# A nanobody against a phospholipid transport protein

The target was the phospholipid transport system transporter-binding protein from Oceanospirillaceae, and the binder was a nanobody (VHH).

Target sequence: MSAPSLSVDKTGDIQVAGDLTLHTVASLIKPGHEAIAQAQGQVVVDLAAVSRFSSAGVALILNWLRAAETRKVSLMIKNPPADLPAIIEVCDLDAVFEPVLSGSDLPE

Starting nanobody: QVQLQESGGGLVQPGGSLRLSCAASGTTISDRAMGWYRQAPGKERELVASILSSGSPYYAESVEGRFTISRDNVKNTLYLQMNSLKPEDTAMYYCRDFRSDSWGQGTQVTVSS

Predicted structure:
């Protein structure tokens, strides 16, 4: 089990690493909210370095989506873990995640 | 019970094209989220492309602009059109139905100069 981590790069994008499981995701809630609070209109969450991904990771992303909506920030996902599409389908979250997953790059 | 059968793989030179097919039985695929995955020797299986129930596609950065996922509802078949193939695209390719968590047997794509 890899401890999860979150960092914010120079563009303000969120870099997530490690295991996103029931036992690990709580430590990322607050740092994610802080990054979203400092975003200017849009934030990209990059999941390329995530080692394990579960429905807890989906719950974390939903938590961050709510925070972003409250602040009128657009949240996008880059490099989703291999199982993310299957989890969102089984949980009937396709409509929630469709705008989040469109496009791997966000030109503005 | 959903069954998936991939075909269309083969040996191709760099810059070439292949179209992979995934024939489905046990369900109609017209409204199903499905995906293509690949696994190169010594690497973890990775998502290549997916199509959501709405029909919206997603592509991994490594294949964006070169690969196209599509469905043929009449033939109940998922496709992956692969253009401008590179040696790093060499892998076993699998289709997956997300709802049933069903996988095909895989089809080998080898891109070699």
């Amino acid at each position: 089990m890899s401890a999860p981590s979150l960092s914010v790069d120079k563009t303000g994008d969120i870099q997530v690493a490690g295991d996103l499981t029931l036992h690990t995701v709580a430590s990322l809630i607050k740092p994610g909210h802080e990054a979203i609070a400092q975003a200017q209109g849009q934030v990209v969450v990059d999941l390329a370095a995530v080692s394990r991904f579960s429905s807890a990771g989906v719950a974390l992303i939903l938590n961050w989506l709510r925070a972003a909506e409250t602040r009128k920030v657009s949240l996008m996902i880059k490099n989703p873990p291999a199982d993310l599409p299957a989890i969102i389908e089984v949980c009937d979250l396709d409509a929630v995640f469709e705008p989040v997953l469109s496009g791997s790059d966000l030109p503005e | 019970q959903v069954q998936l059968q991939e075909s269309g793989g083969g040996l191709v030179q760099p810059g070439g094209s292949l179209r992979l097919s995934c024939a489905a039985s046990g369900t109609t695929i017209s409204d199903r989220a499905m995906g293509w995955y690949r696994q190169a020797p010594g690497k973890e299986r990775e998502l290549v492309a997916s199509i959501l129930s709405s029909g919206s596609p997603y592509y991994a950065e490594s294949v964006e602009g070169r690969f196209t996922i599509s469905r043929d509802n009449v033939k109940n078949t998922l496709y992956l059109q692969m253009n401008s193939l590179k040696p790093e695209d060499t892998a076993m390719y699998y289709c997956r139905d997300f709802r049933s968590d069903s996988w095909g047997q895989g089809t080998q794509v080898t891109v070699s100069s």

The site on the target ran from K78 through a loop containing P80 and A82 onto a helical surface. There, nonpolar P85, A86, I88, F97 and L101 lay among acidic D83, E89, D94 and E98.

All structures described here were computed, and all outcomes were predicted from them rather than measured. Each mutant was made from the working design, the best so far, and compared with it. Numbering is sequential along each chain and follows no antibody scheme.

## P57R

P57R in CDR2 was predicted to weaken binding and was not kept. The proline had no lasting contact with the target, and the mutant could not be placed reliably, so contacts did not explain the loss. Proline's rigid backbone may have helped shape the loop.

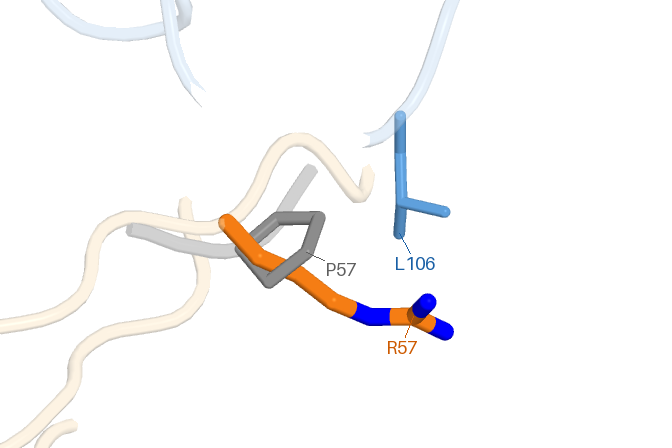
P57R near target L106, with the old side chain gray, the new one orange and the target blue. In every panel, a dashed line is a polar contact in that particular model; the text counts only contacts that most of the models share.

## F98Q

F98Q in CDR3 gave a much poorer predicted binder and was discarded. The phenylalanine had rested against target P85, A86 and E89, whereas the mutant's binding position was uncertain. A flexible, polar amide was probably a poor replacement for a broad ring on this helix.

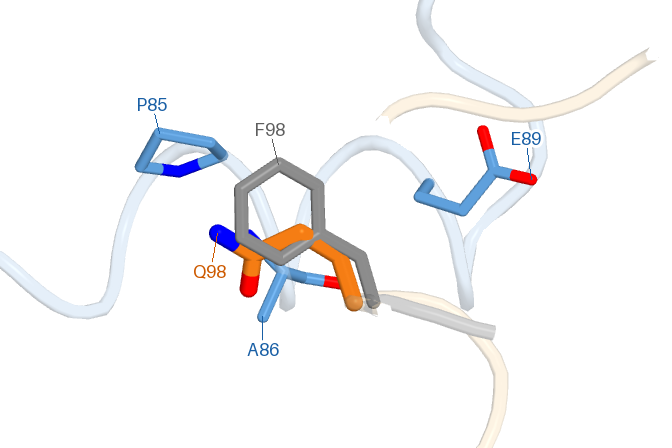
F98Q laid onto the earlier pose, with target P85, A86 and E89.

## L52Y and Y58D

Together, L52Y and Y58D in CDR2 ranked far lower, and neither was retained. Binder L52 had touched target E98, and binder Y58 had lain against target P80. The mutant yielded no dependable complex. Trading a ring for a carboxylate near an acidic surface may have hurt, but either substitution could have been responsible.

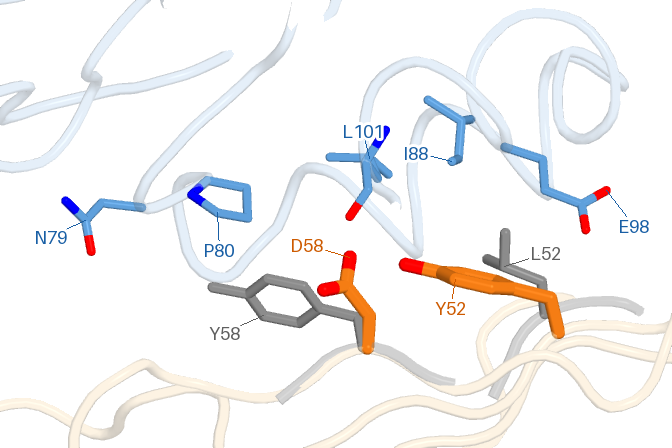
L52Y and Y58D laid onto the earlier pose, with target P80, E98 and L101.

## S54N

S54N left predicted binding about the same, and serine stayed. In CDR2, S54 had formed a hydrogen bond to target E98, while asparagine found no regular partner. The nanobody also sat differently on the target, so this was not a clean test of that bond.

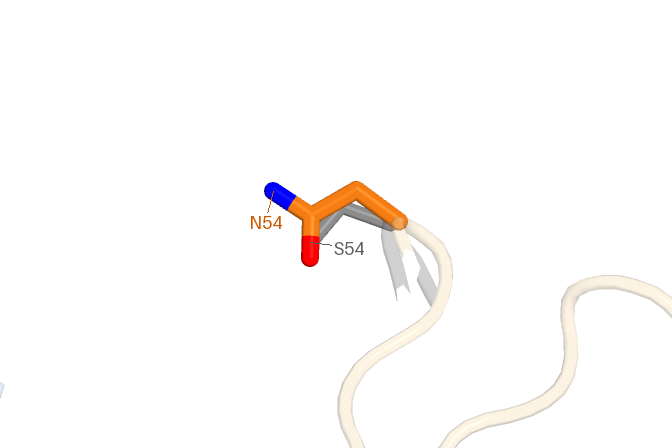
S54N, with the old binder laid onto the new pose and no target residue close enough to draw.

## S50F and F98Y

The pairing of S50F and F98Y was predicted to strengthen binding greatly, and the mutant became the working design. In CDR2, S50 had only grazed target P85, whereas F50 packed against P85 and L101. In CDR3, Y98 preserved the ring's contacts with target P85, A86 and E89.

The gain came despite losses elsewhere: binder L47 left target P85, and binder R99 lost its hydrogen bond to the backbone of target E89 and its salt bridge with D92. Because the substitutions arrived together, neither could be credited alone.

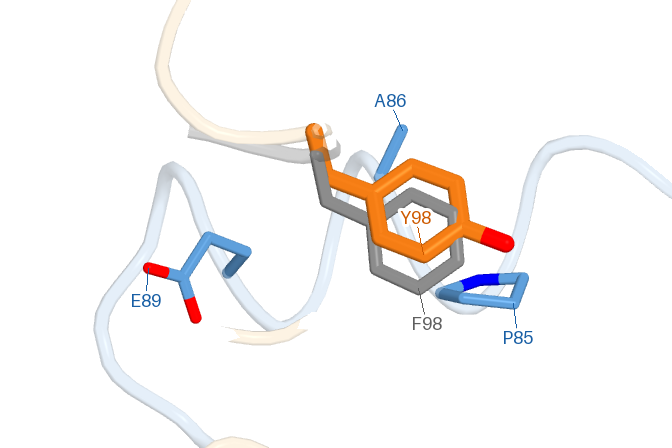
F98Y with target P85, A86 and E89.

## S53P and S54G

Combining S53P with S54G was computed to be highly unfavorable, so both serines remained. These CDR2 residues had formed hydrogen bonds to target D94 and E98, respectively. Proline merely leaned on D94, and glycine made no persistent contact. Removing hydroxyl donors from beside the carboxylates was a plausible cause, as was altered backbone flexibility.

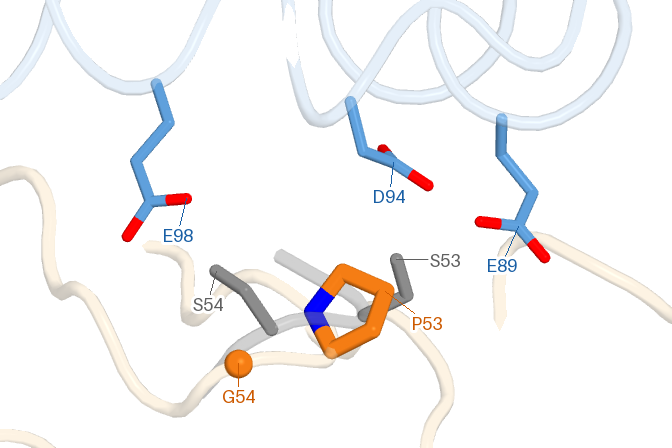
S53P and S54G with target E89, D94 and E98.

## L52F

L52F produced a better predicted binder and was carried forward. In the working design, this CDR2 leucine had touched target D94 and E98. Phenylalanine kept those contacts and also reached F97 and L101, while binder L47 regained its contact with target P85. The larger ring appeared to fit the nonpolar surface beside the acidic side chains more fully.

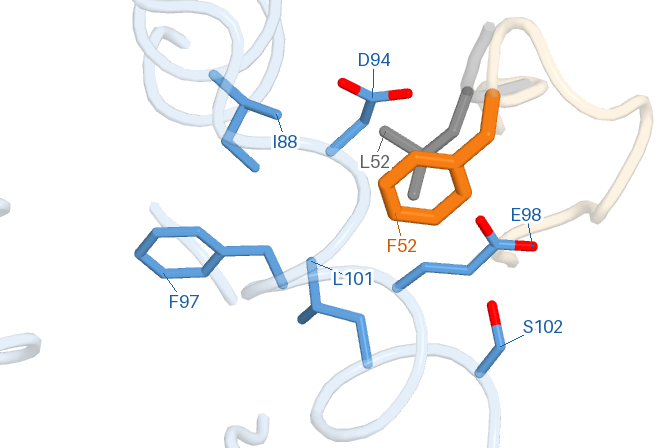
L52F with target D94, F97, E98 and L101.

## Y58L and R96K

The mutant carrying Y58L and R96K ranked far lower and was set aside. Y58 in CDR2 had covered target P80 and L101, and R96 in CDR3 had formed a salt bridge with target D83. The new complex was too uncertain to interpret. Leucine lacks a flat ring, and lysine keeps arginine's charge without its hydrogen-bonding geometry, so either change might have spoiled the fit.

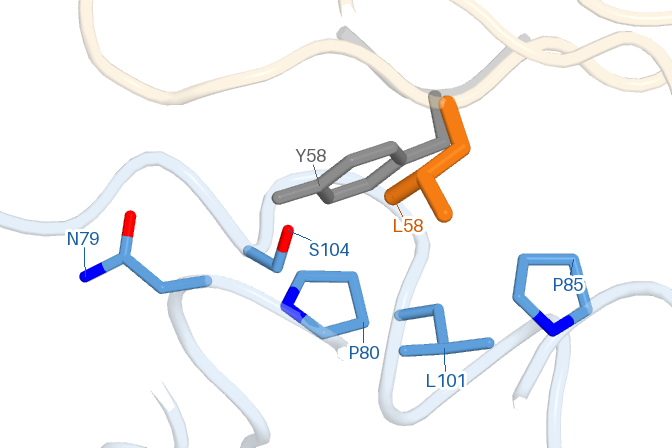
Y58L with target P80, P85 and L101.

## R99D

R99D was predicted to diminish binding, and arginine was retained. This CDR3 residue had lain against target E89 and formed a salt bridge with it. Aspartate put a negative charge beside the same glutamate, most likely turning attraction into repulsion.

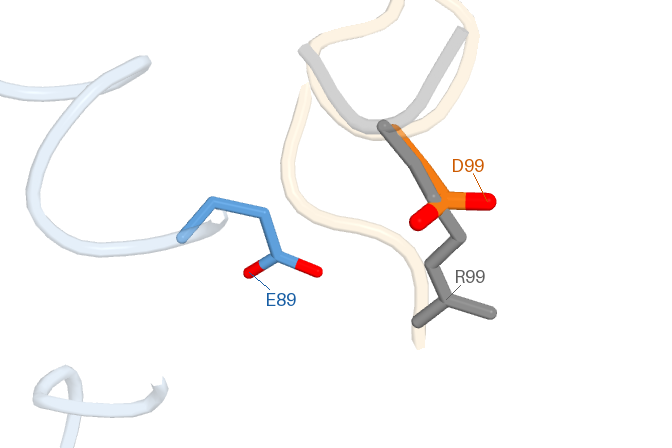
R99D with target E89.

## S54D and P57T

With S54D and P57T, the nanobody was a far poorer predicted binder, and the pair was dropped. Binder S54 had donated a hydrogen bond to target E98, and binder P57 had brushed target S102. No trustworthy arrangement emerged for the mutant. Aspartate may have repelled E98, and losing proline may have loosened CDR2, but the effects could not be separated.

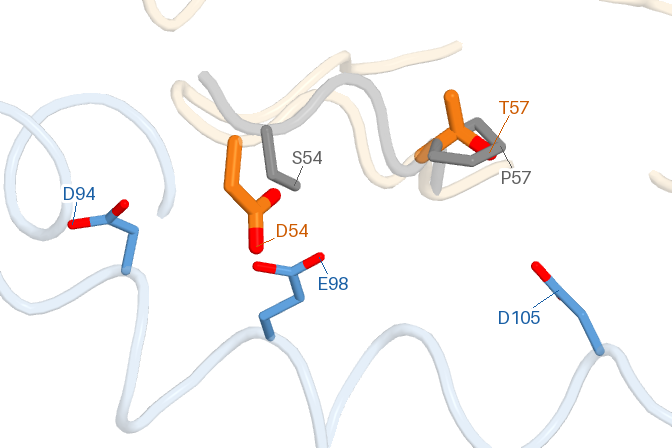
S54D and P57T laid onto the earlier pose, with target D94, E98 and D105.

## Y59T

Y59T was computed to be roughly neutral and was not adopted. Neither residue at this CDR2 position engaged the target consistently, which fitted the outcome. Binder E61 stopped packing against target K78, at no evident cost.

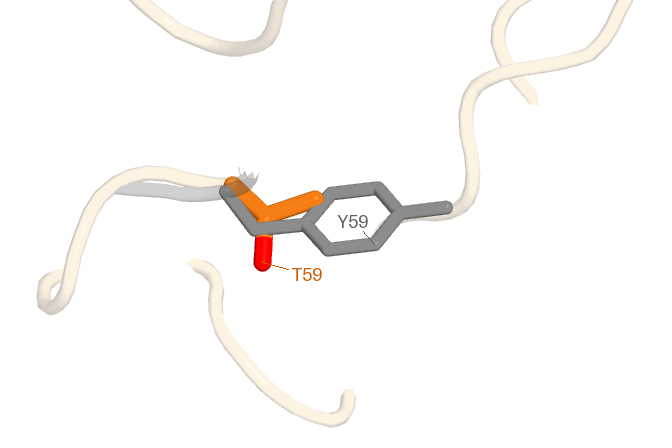
Y59T, with no target residue close enough to draw.

## S56N

S56N ranked about level with the working design, which stayed as it was. Like serine, asparagine at this CDR2 position touched target E98 and formed a hydrogen bond to it. Either small polar side chain seemed able to serve the carboxylate.

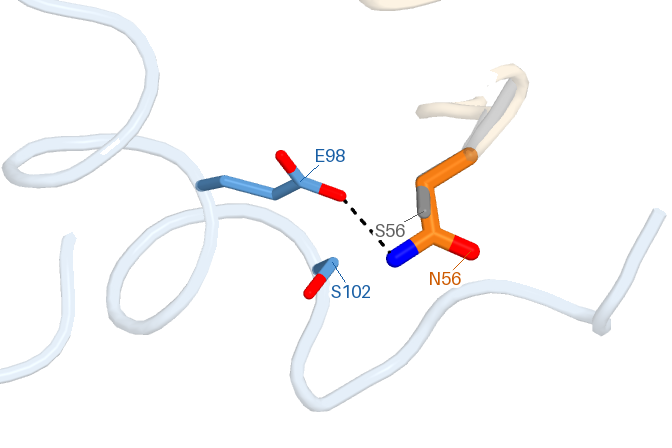
S56N with target E98 and S102.

## F50Y

F50Y was predicted to weaken binding and was not kept. Phenylalanine had contacted target P85 and L101, but tyrosine held only P85. The added hydroxyl may have been awkward to accommodate on this nonpolar patch. Packing between binder E61 and target K78 also disappeared, although the same loss had been tolerated in Y59T.

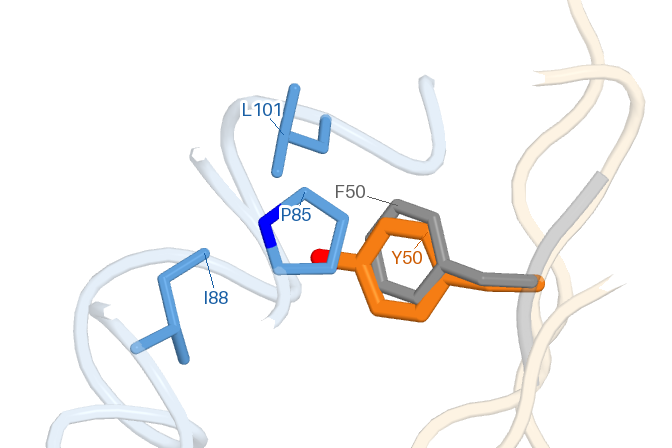
F50Y with target P85, I88 and L101.

## F50W

F50W made little difference to predicted binding, so phenylalanine stayed. Tryptophan kept the contacts with target P85 and L101 and added I88. Meanwhile, binder F52 lost target F97, and binder E61 no longer packed against target K78. Extra contact at one position may have been offset by disturbing its neighbor.

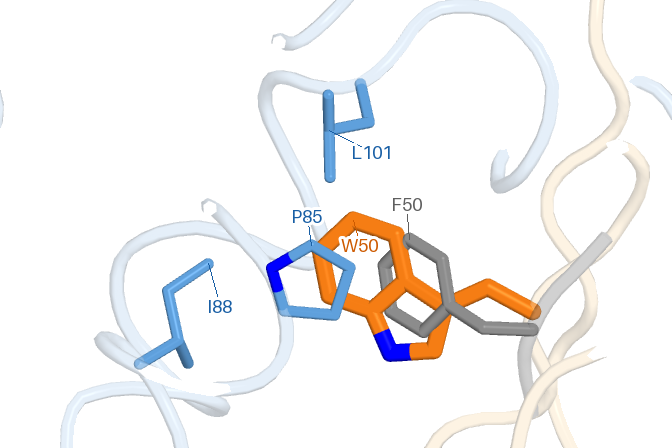
F50W with target P85, I88 and L101.

## F52Y

The F52Y mutant ranked lower and was discarded. Tyrosine still lay against target D94 and E98, but it gave up phenylalanine's packing with F97 and L101 and formed a hydrogen bond to the L101 backbone. The new bond apparently did not repay the lost nonpolar contact. Binder E61 again lost its packing against target K78.

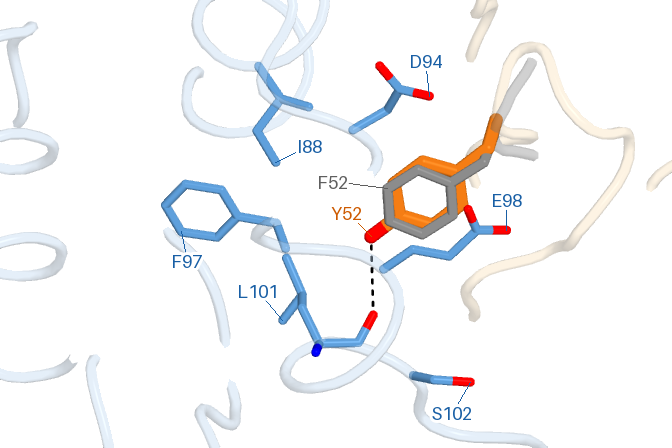
F52Y with target D94, F97, E98 and L101.

## F52N and S54T

F52N and S54T together were predicted to diminish binding sharply, and neither was adopted. Binder F52 had spanned target D94, F97, E98 and L101, with binder S54 bonded to E98. The mutant's placement was unresolved. Losing the ring would fit the other results at position 52, although threonine's added methyl group could also have contributed.

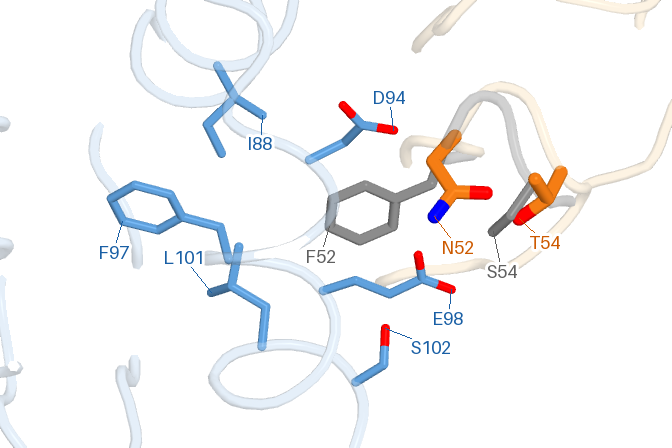
F52N and S54T laid onto the earlier pose, with target D94, F97, E98 and L101.

## F50S and Y98P

F50S combined with Y98P was computed to be strongly unfavorable and was not retained. Serine kept contact with target P85 but lost L101, while proline kept target A86 and E89 but lost P85.

The changes spread across the interface. Binder F52 exchanged target F97 for I88, and binder S56 let go of target E98. New backbone-mediated hydrogen bonds linked binder A33 and R99 to target E89, evidently without compensating. Proline may have distorted CDR3 as well as removing its aromatic ring, but it was not tested alone.

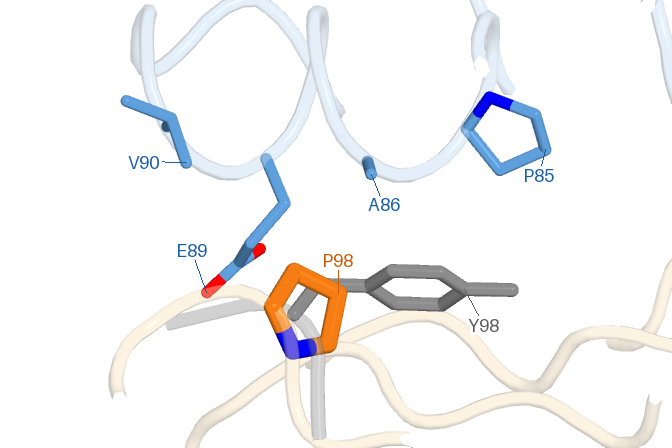
Y98P with target P85, A86, E89 and V90.

## F50G

F50G was predicted to boost binding and entered the working design. Phenylalanine had packed against target P85 and L101, whereas glycine made no sustained contact. Instead, binder L47 gained target P80, and binder Y58 gained target P85. Binder E61 also came near the like-charged target D46, a possible cost.

Removing the side chain may have let neighboring residues settle closer to the target's prolines. The result showed that a ring at position 50 was dispensable, even though it had arrived as part of a large predicted gain.

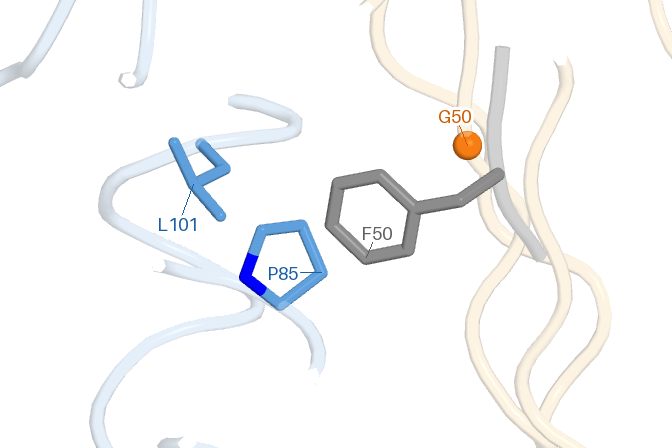
F50G with target P85 and L101.

## R96G

R96G gave a poorer predicted binder, and arginine stayed. Its salt bridge from CDR3 to target D83 vanished, and glycine supplied no stable contact in its place. Loss of that charge pairing was the simplest explanation.

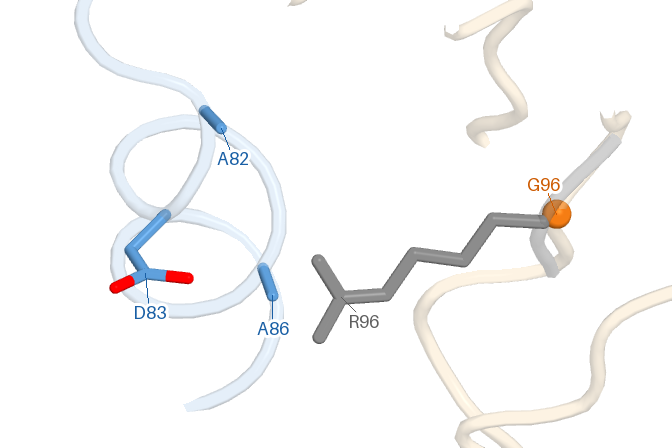
R96G with target A82, D83 and A86.

## The final design: S50G, L52F and F98Y

The best design overall was the one obtained with F50G. It differed from the start by S50G, L52F and F98Y, ranked far higher, and had a confidently predicted interface.

Final nanobody: QVQLQESGGGLVQPGGSLRLSCAASGTTISDRAMGWYRQAPGKERELVAGIFSSGSPYYAESVEGRFTISRDNVKNTLYLQMNSLKPEDTAMYYCRDYRSDSWGQGTQVTVSS

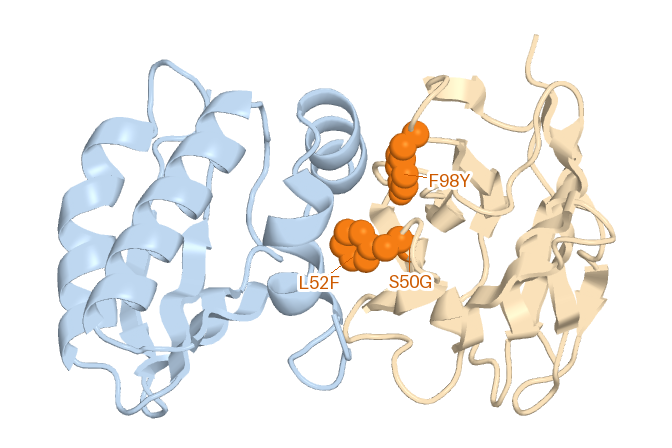
The whole final complex, with the target pale blue, the binder pale orange and the side chains that differ from the start as orange spheres.

## What this target wants from a binder

The predictions favored aromatic rings on the target's nonpolar patches. At binder position 52, phenylalanine reached target F97 and L101 and outranked both leucine and tyrosine. At position 98, the favored designs laid a ring across target P85, A86 and E89, although tyrosine was never compared with phenylalanine in isolation. Binder Y58 covered target P80, P85 and L101, but it was replaced only in double mutants, so its importance was less certain. Position 50 did best as glycine, possibly by leaving room for binder L47 and Y58.

Around these rings, the predictions favored positive charges and hydrogen-bond donors facing the acidic residues. Binder R96 and R99 paired with target D83 and E89, and binder S54 and S56 bonded to target E98. Asparagine was tolerated in place of either serine, though with a changed pose at position 54. In the framework, Y37 bonded to the backbone of target A82 and E61 engaged target K78 and N79, but neither was varied.

The changes to avoid, by these predictions, were an acidic residue facing target E89, removal of the binder's R96 side chain, glutamine at position 98, tyrosine in place of phenylalanine at 50 or 52, and arginine in place of P57. Prolines at binder positions 53 and 98 were also suspect, though each was tried only alongside another substitution.